# A nanobody against an archaeal ArnR1-like protein

The target is an ArnR1-like winged helix-turn-helix domain-containing protein.

Target sequence: MTNFAEKYLKDTLKAIYSFGSNLITVRRIRTYLRIKGSDRSKISLISRSLKLLERDGFLKRNGSRNPMSYKIVFLKEELTIPEIVFCIMKEKKISR

Starting nanobody, numbered sequentially along its chain: QVQLVESGGGLVQAGGSLRLSCAASGSSIKSHVMGWYRQAPGKQRELVAAIFLYGGTLYADSVKGRFTISRDNAKNTVYLQMNSLKPGDTAVYYCNLLDSDSSDIESYWGQGTQVTVSS

Modelled complex:
């Protein structure tokens, strides 16, 4: 994971934690972070961050694609952003 | 229907160890966030540990370094290895499955298993 990828995951989580609703879109995150809609590379990094959160089970994609949105599955108030980032960025081999 | 059955609780002296098991049926654990929670008398249920789809784990500060959550997808079972137990760990421990497959997020809980740590 590059420094930019980790940065955008952190910033995406900060935005999500600021929302008063369970509706999460690239547009809402971009707006919070003051990223222009024309900045396709930064928007792509936000989108990748949301996909990582969904992959690991923190978010779930809603069924609609206009716009694509996510809902929170597991984000507890007592969990810090560094803990979540560490969980996502460091895959562990689980012994049986 | 999803069912979760915890086992492995009991009475143990401080400094001892226990291993809790949670056998799941009616749903595959590999595609869900699994967790262990605990509730002591007069307290709210609190998160102890969670394990995520790609093997990431999270722990409450009070148990870090002492407890380990793991899963065996083939046996559809989640474990909590509890080492260096303290009297403050005394609680009913509950297994949790978060079902995100439907439009709503649904929690499924086991019946709980009592852990009592004596000094």
């Amino acid at each position: 994971m590059t420094n930019f990828a980790e940065k955008y995951l952190k910033d995406t989580l900060k935005a999500i934690y600021s929302f008063g609703s369970n509706l999460i879109t690239v547009r809402r995150i971009r707006t919070y972070l003051r990223i222009k809609g024309s900045d396709r590379s930064k928007i792509s990094l936000i989108s990748r961050s949301l996909k990582l959160l969904e992959r690991d089970g923190f978010l779930k994609r809603n069924g609609s694609r206009n716009p694509m949105s996510y809902k929170i599955v597991f984000l507890k108030e007592e969990l810090t952003i560094p803990e979540i980032v560490f969980c996502i960025m460091k895959e562990k081999k689980i012994s049986r | 229907q999803v069912q979760l059955v915890e086992s492995g609780g009991g009475l143990v002296q401080a400094g001892g160890s226990l291993r809790l098991s949670c056998a799941a049926s009616g749903s595959s654990i590999k595609s869900h966030v699994m967790g262990w929670y605990r509730q002591a008398p007069g307290k709210q249920r609190e998160l102890v540990a969670a394990i995520f789809l790609y093997g990431g784990t999270l722990y409450a500060d009070s148990v870090k370094g002492r407890f380990t959550i793991s899963r065996d997808n083939a046996k559809n079972t989640v474990y909590l290895q509890m080492n260096s137990l303290k009297p403050g760990d005394t609680a009913v421990y509950y297994c949790n499955l978060l079902d995100s497959d439907s439009s709503d997020i649904e929690s499924y809980w086991g019946q709980g298993t009592q852990v009592t740590v004596s000094s």

All structures and binding outcomes here are computed predictions, not measurements.

## CDR3 and CDR2 beside target K71, R55 and D56

Q: Relative to the starting design, our baseline, is the S103→L variant predicted to be a tighter or a looser binder?

A: Looser. Binder S103, in CDR3, makes a backbone hydrogen bond with target K71. With leucine, the nanobody cannot be placed reliably, so the contacts reveal no cause.

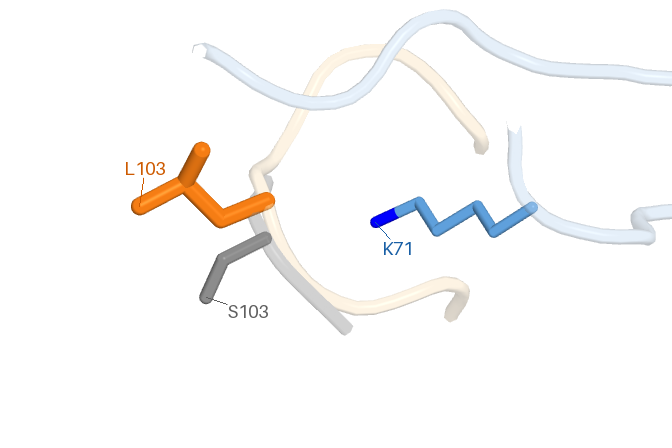
S103→L near target K71, with the old side chain gray, the new one orange and target residues blue. The close-ups each come from a single predicted structure, whose polar contacts are dashed; some don't hold up in repeat predictions, and the text doesn't count them.

Q: Assume Y54→N is introduced. Is binding predicted to drop?

A: Yes, it is predicted to drop. Binder Y54, in CDR2, rests against target R55, whereas asparagine leaves the binding geometry uncertain. A short polar side chain may offer too little packing surface.

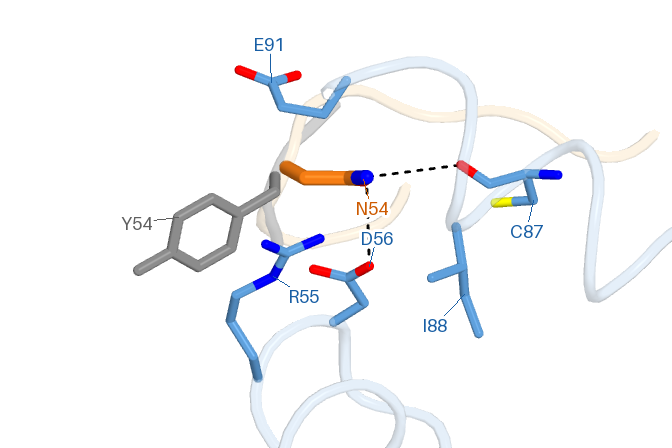
Y54→N with target R55, D56, C87, I88 and E91.

Q: Is modelled binding worse or better with Y54→V?

A: Worse, and again no dependable complex emerges. Valine is hydrophobic but short and branched near the backbone, so it may not reach target R55 as tyrosine does.

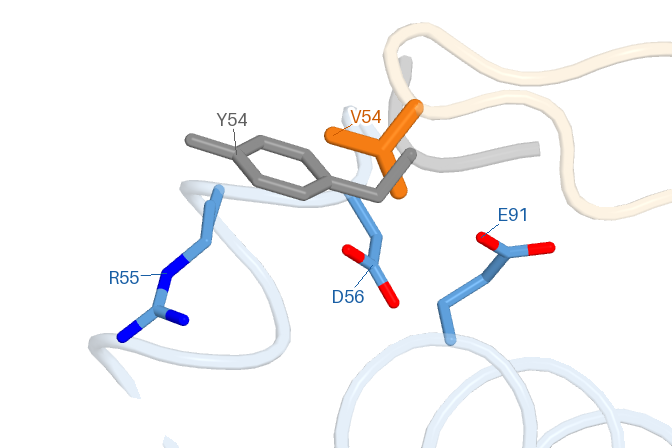
Y54→V with target R55, D56 and E91.

Q: Is the D104→Y variant predicted to bind better than, worse than or the same as the baseline?

A: Worse. Binder D104, in CDR3, only grazes target K71, and the variant's placement is uncertain. So slight an original contact does not explain the loss.

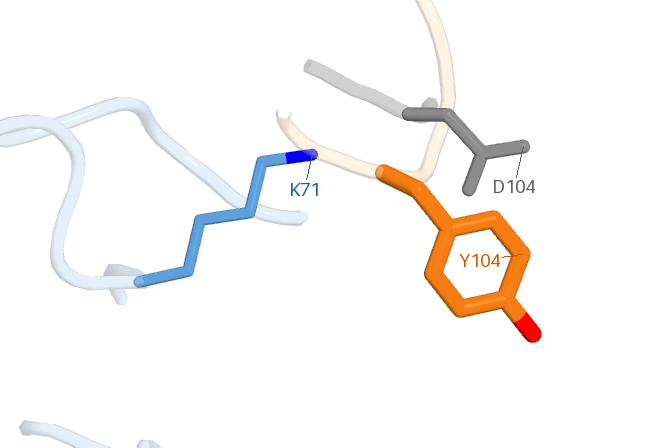
D104→Y beside target K71.

Q: What is the predicted binding consequence of L53→F?

A: Greatly reduced binding. Binder L53, in CDR2, lies against target D56, and their backbones hydrogen-bond. Phenylalanine yields no trustworthy arrangement; its broad ring may disturb that close approach.

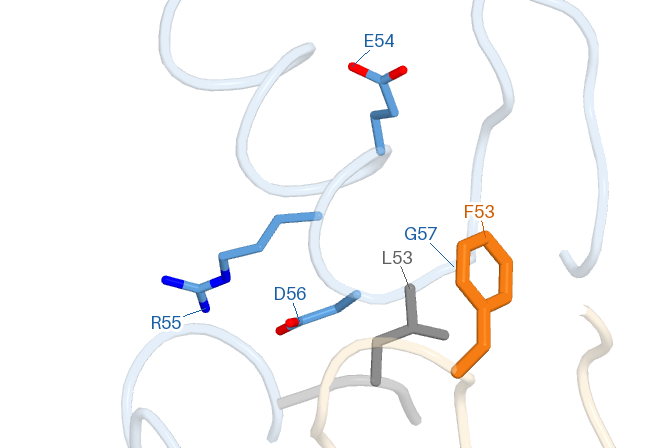
L53→F with target E54, R55, D56 and G57.

Q: Is the D104→E variant expected to bind more tightly than the baseline?

A: No, about as tightly. Glutamate keeps the negative charge and, despite its extra length, still only brushes target K71. The baseline keeps D104.

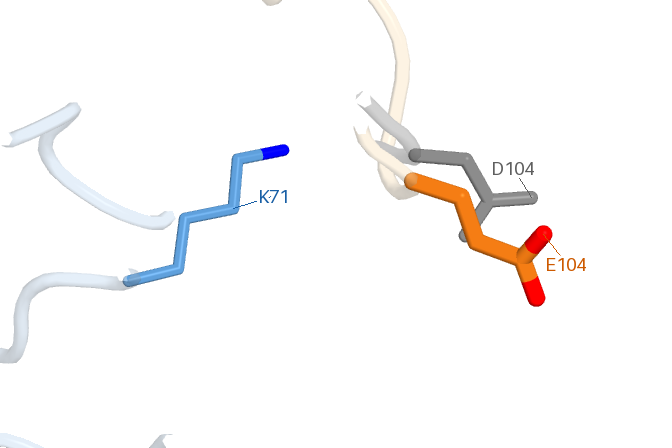
D104→E beside target K71.

Q: Relative to the baseline, is Y54→K modelled as a tighter or a looser binder?

A: Much looser. Tyrosine's packing against target R55 gives way to an unresolved binding mode. Lysine's concentrated positive charge may be repelled by that arginine without enough packing to compensate.

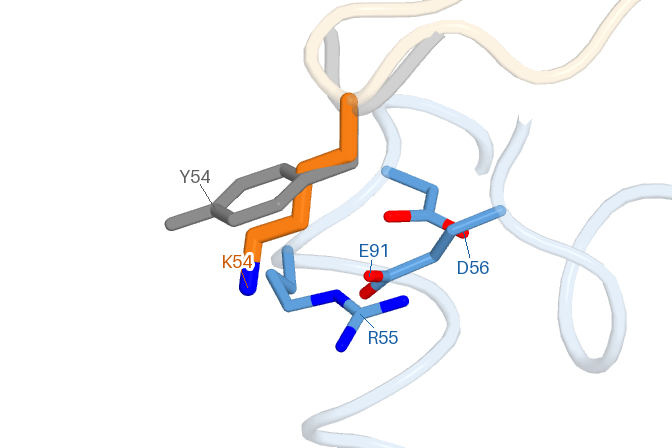
Y54→K laid onto the baseline's pose, with target R55, D56 and E91.

## CDR1 and CDR2 around target F74 and the flanking helices

Q: Assume V33→S is introduced. Is binding predicted to drop?

A: Yes, sharply. Binder V33, in CDR1, sits against target G57 and F74. The serine variant has no convincing placement, plausibly because a small hydroxyl-bearing side chain covers this nonpolar patch poorly.

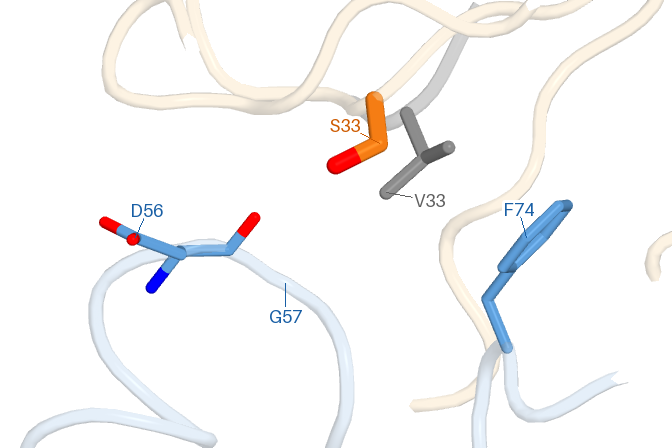
V33→S laid onto the baseline's pose, with target D56, G57 and F74.

Q: Is computed binding worse or better with T57→R?

A: Neither; it is about unchanged. Binder T57, in CDR2, skims target C87, while arginine forms a salt bridge and a backbone hydrogen bond with target E91. The cost of desolvating and ordering arginine may cancel these gains. The baseline keeps T57.

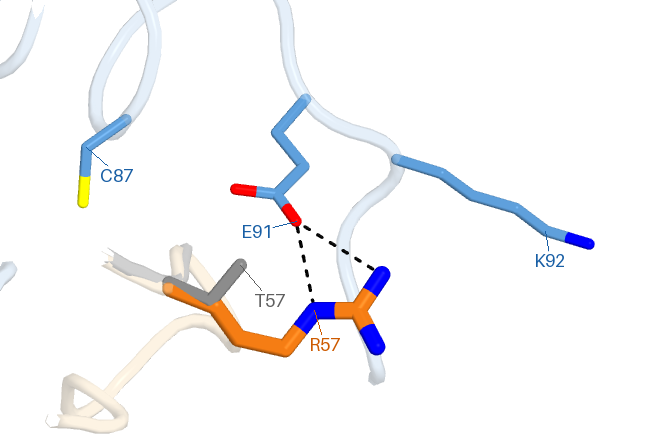
T57→R with target C87, E91 and K92.

Q: Is the Y54→L variant better, worse or the same as the baseline in predicted binding?

A: About the same. Leucine leans on target R55 as tyrosine does, suggesting that sufficient reach and packing surface matter more than an aromatic ring. The substitution is not kept.

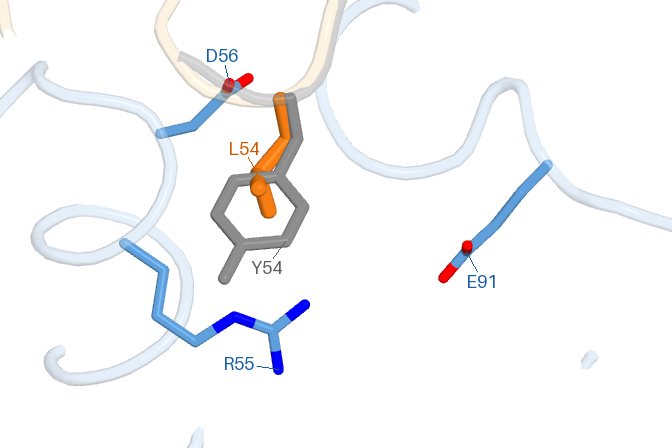
Y54→L with target R55, D56 and E91.

Q: What is the computed binding consequence of F52→M?

A: Greatly enhanced binding, and this variant becomes the baseline. Binder F52, in CDR2, contacts target D56, F58, F74 and C87. Methionine trades target C87 for G57 and keeps the rest. Its flexible hydrophobic chain probably fits this surface better than a rigid ring. The gain comes despite the loss of the salt bridge between binder D101 and target K60.

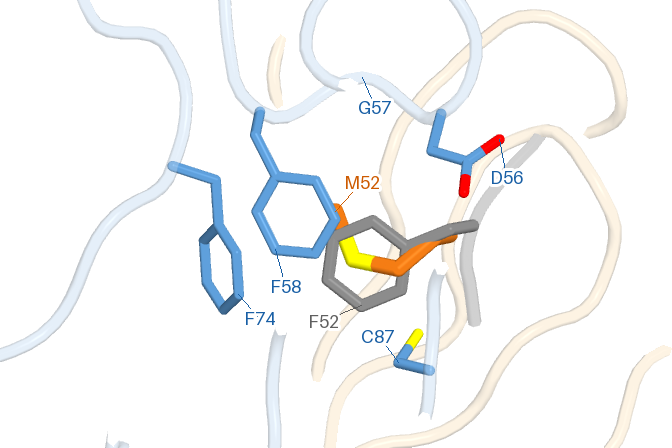
F52→M with target D56, G57, F58, F74 and C87.

## The hydrophobic centre and its rim

Q: Is the L98→W variant predicted to bind more tightly than the baseline, which now carries M52?

A: No, far less tightly. Binder L98, in CDR3, touches target F74, and tryptophan touches target V73 as well. The added contact does not explain the loss, though the bulky ring may strain the surrounding fit.

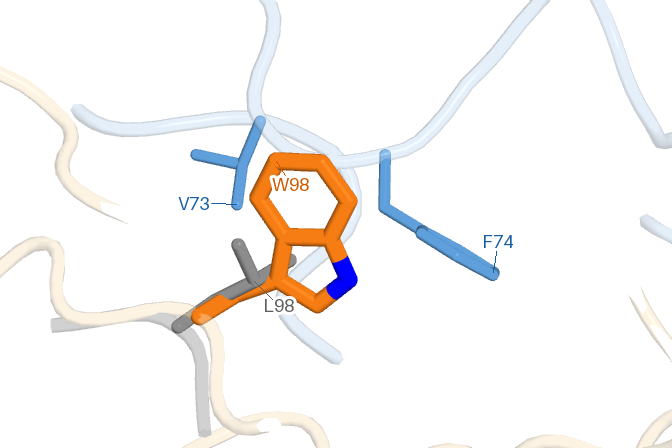
L98→W with target V73 and F74.

Q: Relative to the baseline, is L53→I predicted to give a tighter or a looser binder?

A: Neither; predicted affinity roughly matches. Isoleucine preserves the backbone hydrogen bond with target D56 and the packing against target D56 and G57. A similarly sized aliphatic residue seems sufficient. The baseline keeps L53.

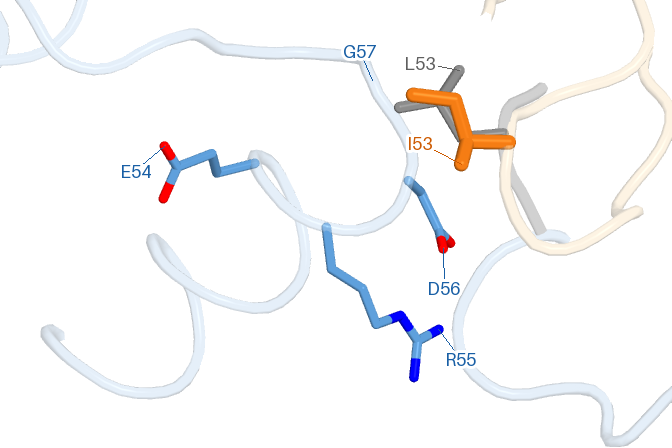
L53→I with target E54, R55, D56 and G57.

Q: Assume K30→S is introduced. Is binding predicted to drop?

A: No, it is predicted to stay about level. Neither residue at this CDR1 position holds a lasting contact with the target, which probably explains the indifference. The baseline keeps K30.

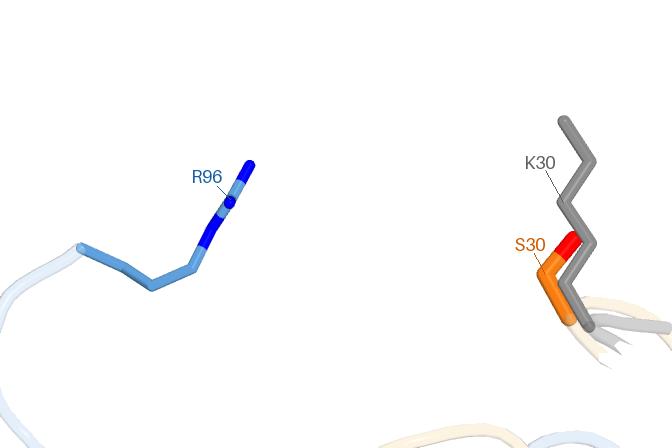
K30→S with target R96.

Q: Is modelled binding worse or better with S103→P?

A: Neither; it is essentially unchanged, and serine stays. The backbone hydrogen bond with target K71 survives, and binder D101 regains its salt bridge with target K60 without a net benefit. Since proline is tolerated where leucine earlier was not, compactness may matter more than serine's hydroxyl.

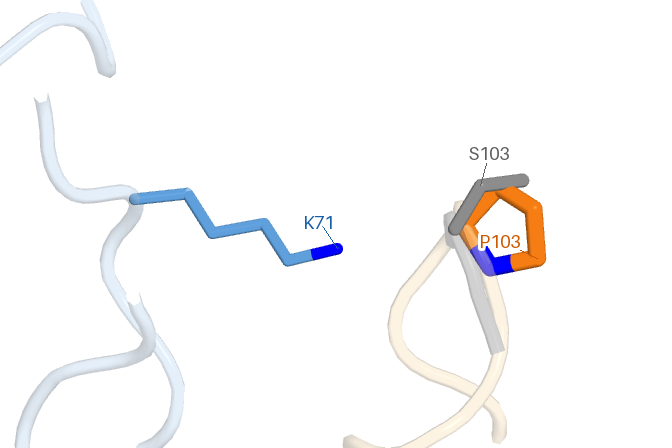
S103→P beside target K71.

Q: Is the M52→Y variant expected to bind better than, worse than or the same as the baseline?

A: Far worse. Methionine nestles against target D56, G57, F58 and F74, while tyrosine gives no reliable complex. Both phenylalanine and tyrosine trail methionine badly, suggesting that rigid rings fit poorly here.

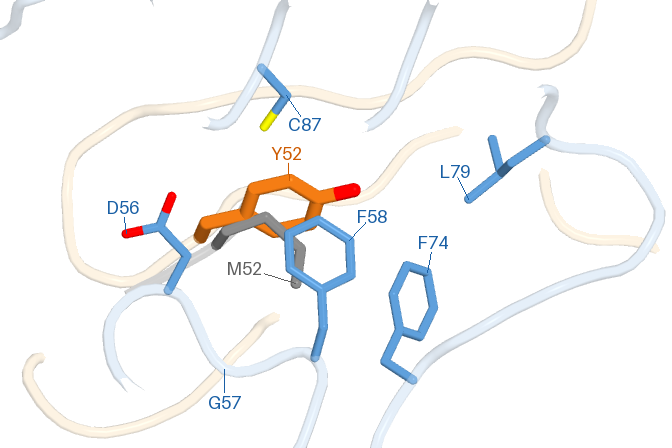
M52→Y laid onto the baseline's pose, with target D56, G57, F58, F74, L79 and C87.

Q: What is the predicted binding consequence of Y54→R?

A: Enhanced binding, and the substitution joins the baseline. Arginine keeps tyrosine's packing against target R55 and extends it to target D56. That reach toward an acidic residue may outweigh the like charge of target R55 nearby. Lysine's opposite result could reflect its lack of a flat guanidinium group, but it was tried with binder F52 still present, so the comparison is imperfect.

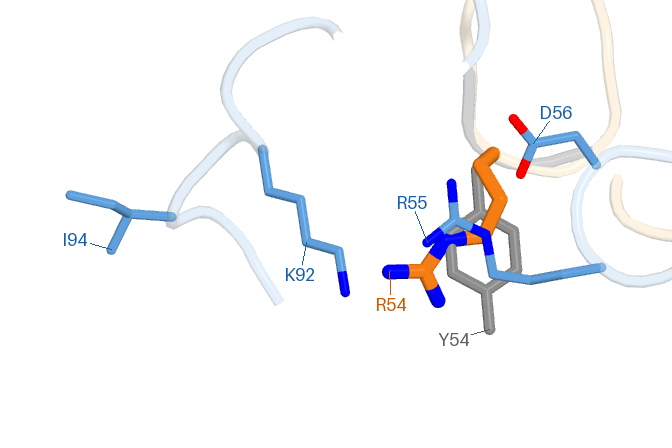
Y54→R with target R55, D56, K92 and I94.

Q: Is the L98→V variant computed to bind more tightly than the baseline?

A: No, about as tightly. In this baseline, leucine meets target V73 and F74, while valine reaches only target V73. The position appears to tolerate shrinking better than tryptophan's bulk. Leucine stays.

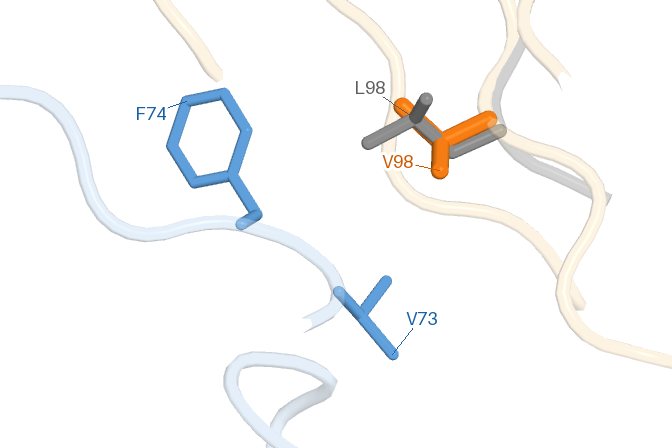
L98→V with target V73 and F74.

## The whole interface

The best design carries F52→M + Y54→R and is predicted to bind far better than the start, with a confidently modelled interface.

Final sequence: QVQLVESGGGLVQAGGSLRLSCAASGSSIKSHVMGWYRQAPGKQRELVAAIMLRGGTLYADSVKGRFTISRDNAKNTVYLQMNSLKPGDTAVYYCNLLDSDSSDIESYWGQGTQVTVSS

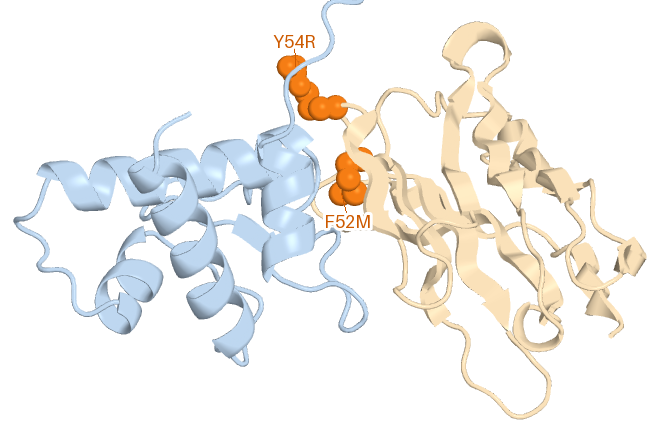
The final complex, with the target pale blue, the binder pale orange and the side chains from F52→M + Y54→R as orange spheres.

The predictions favor moderately sized hydrophobic side chains over target G57, F58, V73 and F74: flexible methionine at binder position 52, valine at 33, and leucine or valine at 98. Binder position 53 suits leucine or isoleucine, with its backbone bonded to target D56. Binder position 54 appears to need reach and packing surface, with arginine favored alongside M52, while serine or proline at 103 preserves the backbone bond to target K71.

Binder Y37, L47, A50, L58 and I105 add packing, binder S100 hydrogen-bonds with target K60, and binder K64 pairs with target E83, though no variant tests these positions.

In the binder, the predictions disfavor the aromatic residues tried at 52, 53, 98 and 104, along with serine at 33 and leucine at 103. Asparagine, valine and lysine at 54 also fare poorly, at least alongside F52. New salt bridges at the rim bring no clear predicted gain; a close fit around target D56 and G57 appears to count for more.